# Exploring a minibinder for a haloacid dehalogenase-like hydrolase

Our target is a putative haloacid dehalogenase-like hydrolase from Alcanivoracaceae.

Target sequence: MKSLQAVYFDLDGTLIDTAPDFYSVLNHLLAQHGRPAVSYAAVRANVSNGARALTELGFGLGPEDAAFDDYLNQLLDAYAGHLAVGTRLFEGMADTLNWLDQQGLPWGIVTNKPERFTLPVLEGLGLATRVGAVICPDHVRQRKPDPEGLLMAAGRDGVNPAACLYVGDHLRDIQAGKNAGMATAVAAFGYIDADDDPRGWQADHLLEQGDDLLPLLKTLTSESLA

Starting binder sequence: DDDDDDDDDFRELIEIFREKFHFFKSPESFLNFAKNYLEYWFKKNGSPDDEKAKRFLEYIEEAKEEAKENGDDDFYDFLDLLLDLLKKRL

Every structure and binding outcome here is a computed prediction, with nothing measured at the bench.

## 1. F24T and Y40K

We begin with two aromatic residues on the binder. F24, in a loop, rests against the target's M152, G155 and R156, while Y40, in helix 2, lies against its P147 and N179. They become threonine and lysine.

This variant is predicted to bind far worse than the starting design, which remains the current lead. No reliable bound arrangement emerges. Losing broad ring surfaces is a plausible cause, but we cannot divide the blame between the mutations.

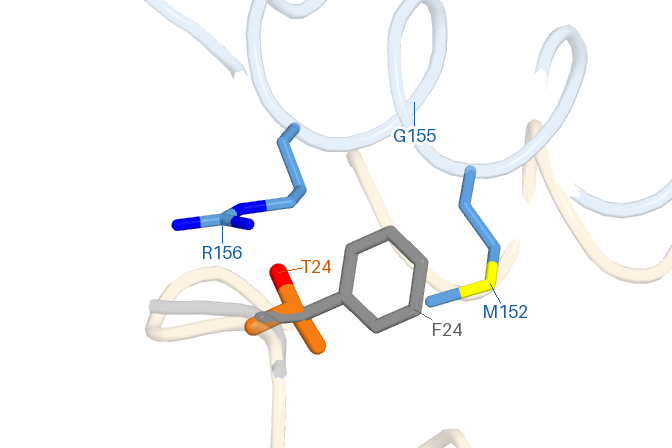
F24T laid onto the starting design's pose near target M152, G155 and R156, with the old side chain gray, the new one orange and target residues blue. Here and below, any dashes link polar atoms that lie close in one sampled model; some don't hold up in repeat predictions, and the text doesn't count them.

## 2. E19F

In the binder's first helix, E19 forms a salt bridge with R141, on a target loop. What happens with phenylalanine there?

We get a poorer predicted binder, and the glutamate stays. F19 finds no lasting contact with the target. An aromatic ring can stack against arginine, but here it seems to give up a charge pair for nothing in return.

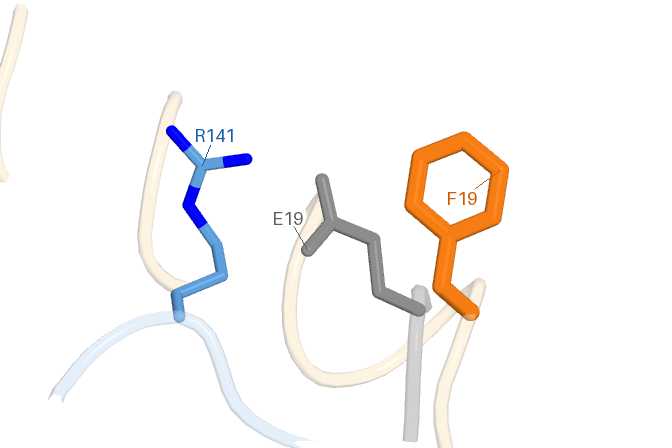
E19F beside the target's R141.

## 3. S29G

Binder S29, in helix 2, only grazes the target's G155. Mutating it to glycine removes the side chain.

The variant is predicted to bind better and becomes the current lead. G29 also just brushes G155, so the contacts do not explain the gain. Perhaps a smaller residue lets the neighboring surfaces settle together more easily.

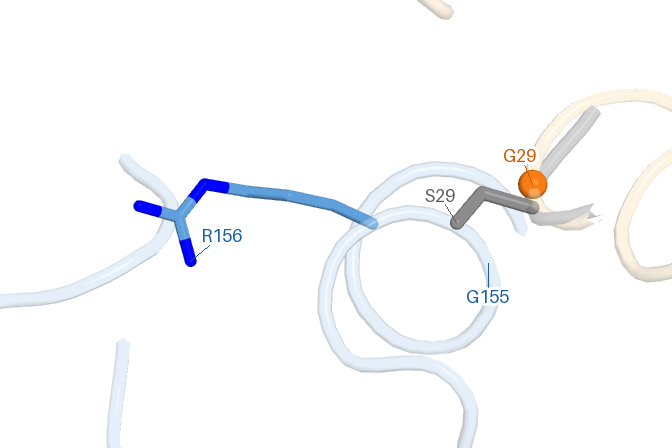
S29G near the target's G155 and R156.

## 4. F23R

Back in binder helix 1, F23 nestles against the target's I135, M152 and R156. We replace it with arginine.

Predicted binding is much worse, so we keep the current lead. R23 reaches target H139 and has a backbone hydrogen bond with R156, but it loses the packing with I135 and M152. It also brings its positive charge close to that of R156. Lost hydrophobic contact and repulsion probably both contribute.

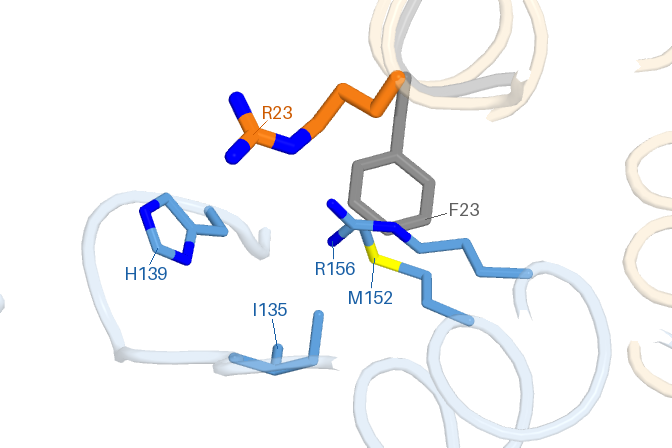
F23R among the target's I135, H139, M152 and R156.

## 5. F33M

From helix 2, the binder's F33 presses against target E148, L151 and M152. Methionine keeps this position hydrophobic while trading a ring for a flexible chain.

The result is a poorer predicted binder, and we set it aside. M33 still meets L151 and M152 but no longer E148, while binder Y37 picks up target P147. The likely lesson is that shape matters as well as greasiness, with a flat ring covering this surface more fully.

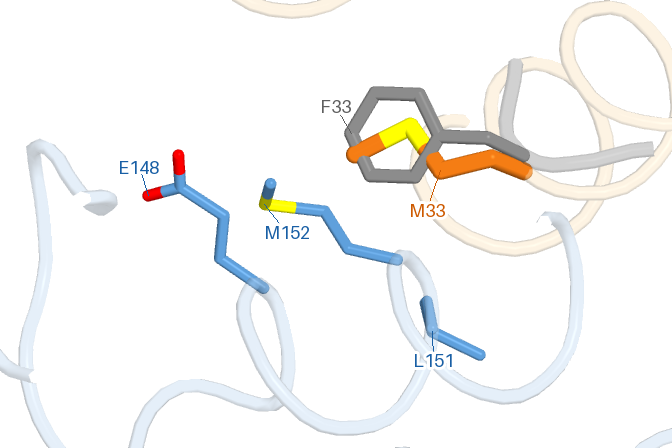
F33M with the target's E148, L151 and M152.

## 6. K20T and N32Q

Binder K20, in helix 1, lies against target E148 and M152 and forms a salt bridge with E148. Binder N32, in helix 2, touches target G155 and hydrogen bonds to the backbone of V159. They become threonine and glutamine.

Together they make a better predicted binder, and both go into the current lead. T20 keeps the M152 contact without the salt bridge. Q32 hydrogen bonds to the backbone at A154 as well as V159. Elsewhere, binder E15 now meets target R141, I16 meets E148, and Y37 meets P147.

A shorter residue at 20 may let the helices sit closer, and a longer amide at 32 may reach the backbone more comfortably. Neither mutation is tested alone, so the credit belongs to the pair.

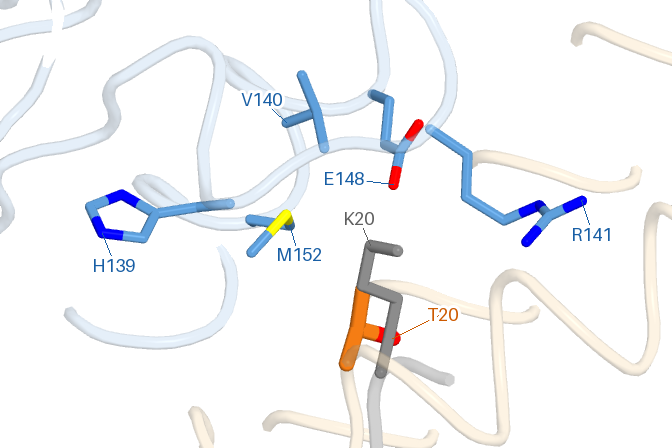
K20T near the target's H139, R141, E148 and M152.

## 7. F23R

With T20 and Q32 in place, we return to arginine at binder position 23. The phenylalanine still sits against target I135, M152 and R156.

This variant is predicted to bind worse than the current lead, and F23 stays. R23 now touches M152 along with H139 and has the backbone hydrogen bond with R156. Yet I135 is lost and the positive charges remain close. Retaining M152 may explain why the penalty is milder than before.

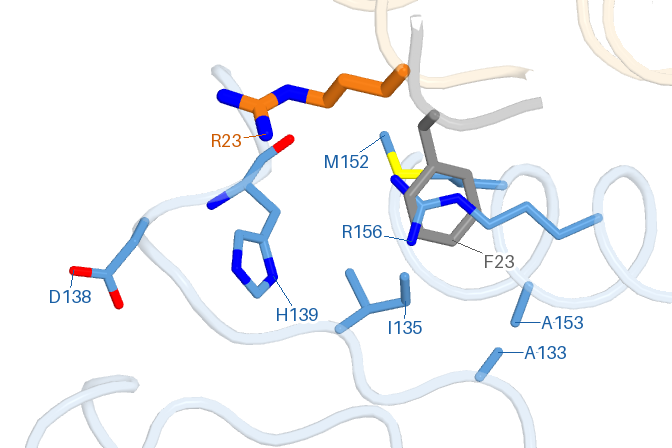
F23R surrounded by target residues including I135, H139, M152 and R156.

## 8. E12Q and F23E

Now consider two positions in binder helix 1. E12 leans against target R141, forms a salt bridge with it and hydrogen bonds to Q142. It becomes glutamine, while F23, against target I135, M152 and R156, becomes glutamate.

The pair is predicted to bind worse, and neither mutation is kept. Q12 only skims R141. E23 retains M152 and has a backbone hydrogen bond with R156, but forms no salt bridge and loses I135. The missing charge at 12, the missing ring at 23, or both could be responsible.

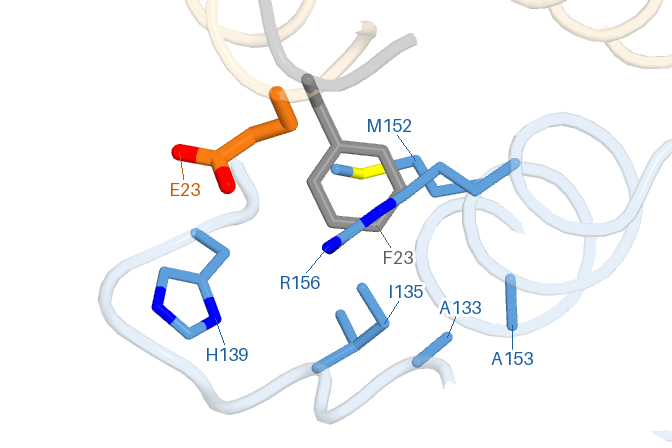
F23E near the target's I135, H139, M152 and R156.

## 9. Y40A

The binder's Y40 covers target P147 and N179 from helix 2. Here we trim it to alanine.

A far poorer predicted binder results, and the current lead stands. The variant has no dependable docked structure. Aromatic rings often stack well against proline, and a methyl group offers little of that surface. Since this mutation comes alone, it points to Y40 as an anchor.

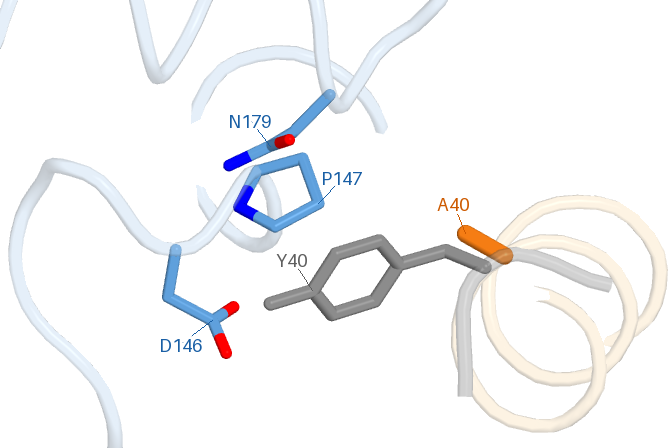
Y40A laid onto the lead's pose beside the target's D146, P147 and N179.

## 10. F24E

In the current lead, the binder's loop residue F24 lies over target M152 and G155. We swap it for glutamate.

This one is predicted to bind much worse, so we drop it. E24 does form a salt bridge with target R156, and binder T20 gains a hydrogen bond to target E148. But the ring's packing is gone, as is the bond from binder Q32 to the target's V159 backbone. A new charge pair apparently cannot make up for those losses.

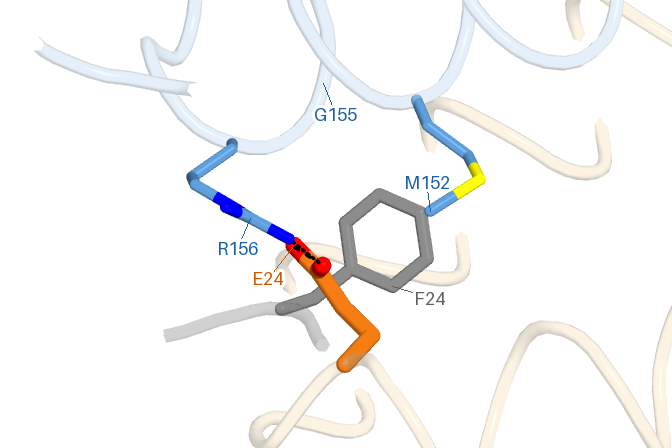
F24E with the target's M152, G155 and R156.

## 11. F24Y

We stay with binder F24 and its contacts to target M152 and G155. Tyrosine adds just a hydroxyl group to the ring.

It too gives a far poorer predicted binder, and phenylalanine remains. Y24 touches M152, G155 and R156 and hydrogen bonds to the target backbone at L151 and M152, while binder Q32 again loses its bond to V159. The hydroxyl may be awkward in a snug spot, nudging the binder out of position. As with glutamate, new polar contacts do not guarantee a better fit.

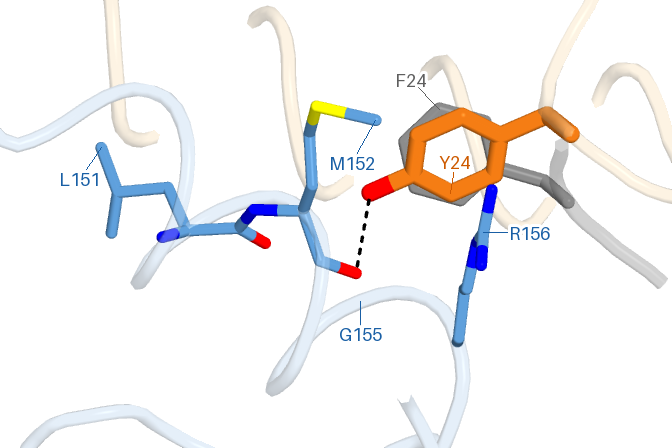
F24Y against the target's L151, M152, G155 and R156.

## 12. Q32N and F33K

These positions are neighbors in binder helix 2. Q32 hydrogen bonds to the target backbone at A154 and V159, and F33 sits against target E148, L151 and M152. We restore asparagine at 32 and put lysine at 33.

The variant is predicted to bind far worse and goes no further. The binder docks differently, with K33 against target R130, V131 and G132 and N32 making no persistent contact. Burying a charge against L151 and M152 would plausibly be costly, though we cannot separate that from the shorter amide.

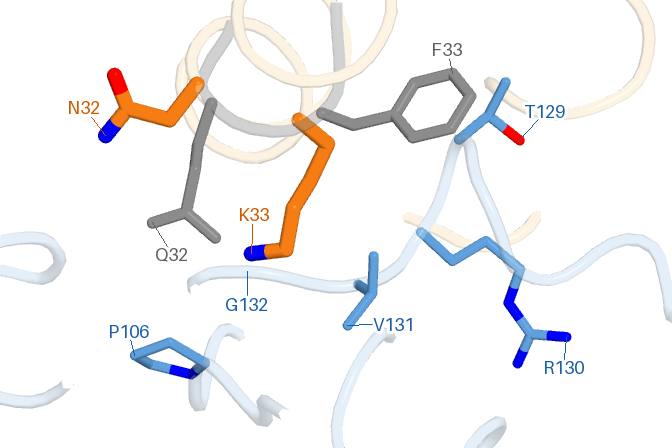
F33K and Q32N near the target's R130, V131 and G132, with the lead laid onto the variant's pose.

## 13. K25R and N36D

The binder's loop residue K25 sits near the like charge of target R156, and N36, in helix 2, touches target L151. They become arginine and aspartate.

Predicted binding falls sharply, leaving the current lead unchanged. R25 has no consistent target contact, D36 still touches L151, and binder Q32 loses its hydrogen bond to target V159. A carboxylate beside leucine may be hard to accommodate, but either mutation could be at fault.

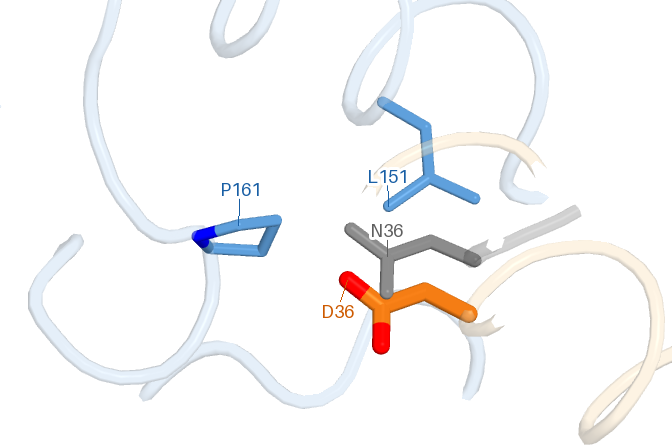
N36D near the target's L151 and P161.

## 14. F33V

We revisit binder F33, still against target E148, L151 and M152, this time with valine.

The variant is a much poorer predicted binder, so the ring stays. No convincing complex emerges. Valine is short and, being branched near the backbone, less suited to a helix. Taken with the smaller loss for methionine, this suggests that the position needs hydrophobic bulk and reach.

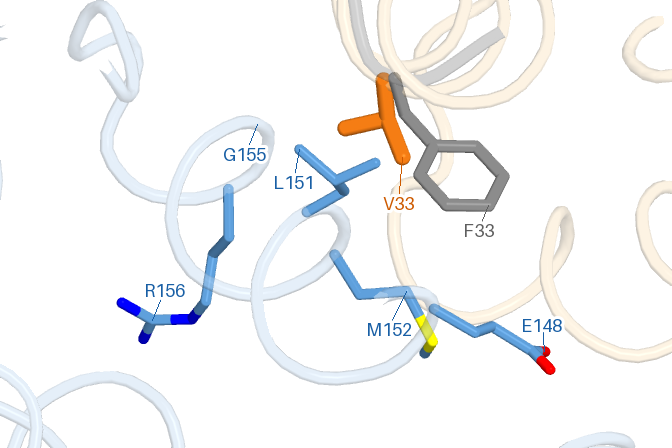
F33V laid onto the lead's pose near the target's E148, L151 and M152.

## 15. I60A

Binder I60 lies in helix 3 and makes no regular contact with the target. We shorten it to alanine.

This variant is predicted to bind better and takes over as the current lead. A60 does not engage the target either, so the contacts offer no explanation. Alanine favors helices, and an indirect effect on the binder's fold is possible.

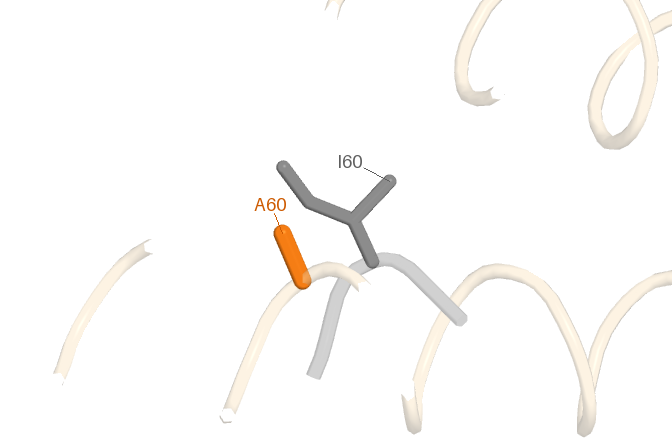
I60A on the binder, with no target residue close enough to draw.

## 16. F23R

With A60 in place, we try arginine at binder position 23 again. Here F23 contacts target I135, M152 and R156 and has a backbone hydrogen bond with R156.

Once more we get a poorer predicted binder, and F23 is retained. R23 keeps that bond and M152 but exchanges I135 for H139, and binder K25 loses contact with target R156. No like-charge clash shows up for R23 this time. Its recurring feature is the loss of I135, which suggests that hydrophobic fit matters more than repulsion alone.

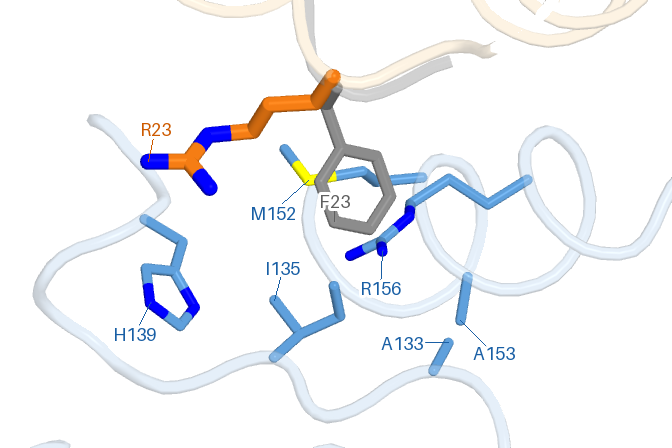
F23R near the target's A133, I135, H139, M152 and R156.

## What this target wants

The best design carries K20T, S29G, N32Q and I60A. It is predicted to bind far better than the starting design, with a confidently modelled interface.

Final binder sequence: DDDDDDDDDFRELIEIFRETFHFFKSPEGFLQFAKNYLEYWFKKNGSPDDEKAKRFLEYAEEAKEEAKENGDDDFYDFLDLLLDLLKKRL

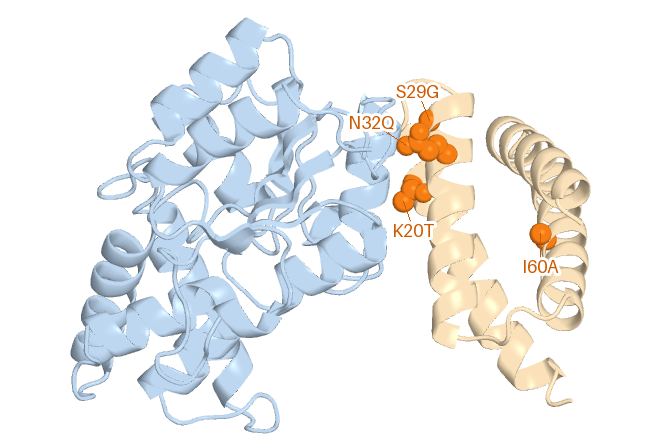
The whole final complex, with the target pale blue, the binder pale orange and side chains that differ from the start shown as orange spheres.

Above all, the predictions favor aromatic cover for the target's helical surface around L151 and M152. Binder F23 reaches I135 and M152, F24 lies over M152 and G155, and F33 spans E148, L151 and M152. Further along, Y40 covers target P147 and N179. Binder Y37 lies across the same region and hydrogen bonds to target D146, although it is never mutated.

Around those rings, the predictions favor acidic partners for target R141, supplied by binder E19 and E12, with the clearer evidence for E19. They also favor T20 and Q32 as a pair, the threonine against target M152 and the glutamine bonded to the V159 backbone. Small residues at binder positions 29 and 60 help for reasons that remain unclear.

The predictions argue against shrinking the rings at 33 or 40, putting a charge at 23 or 24, or even adding a hydroxyl at 24. On this surface, a new salt bridge or hydrogen bond is not expected to repay the loss of a well-fitted aromatic side chain.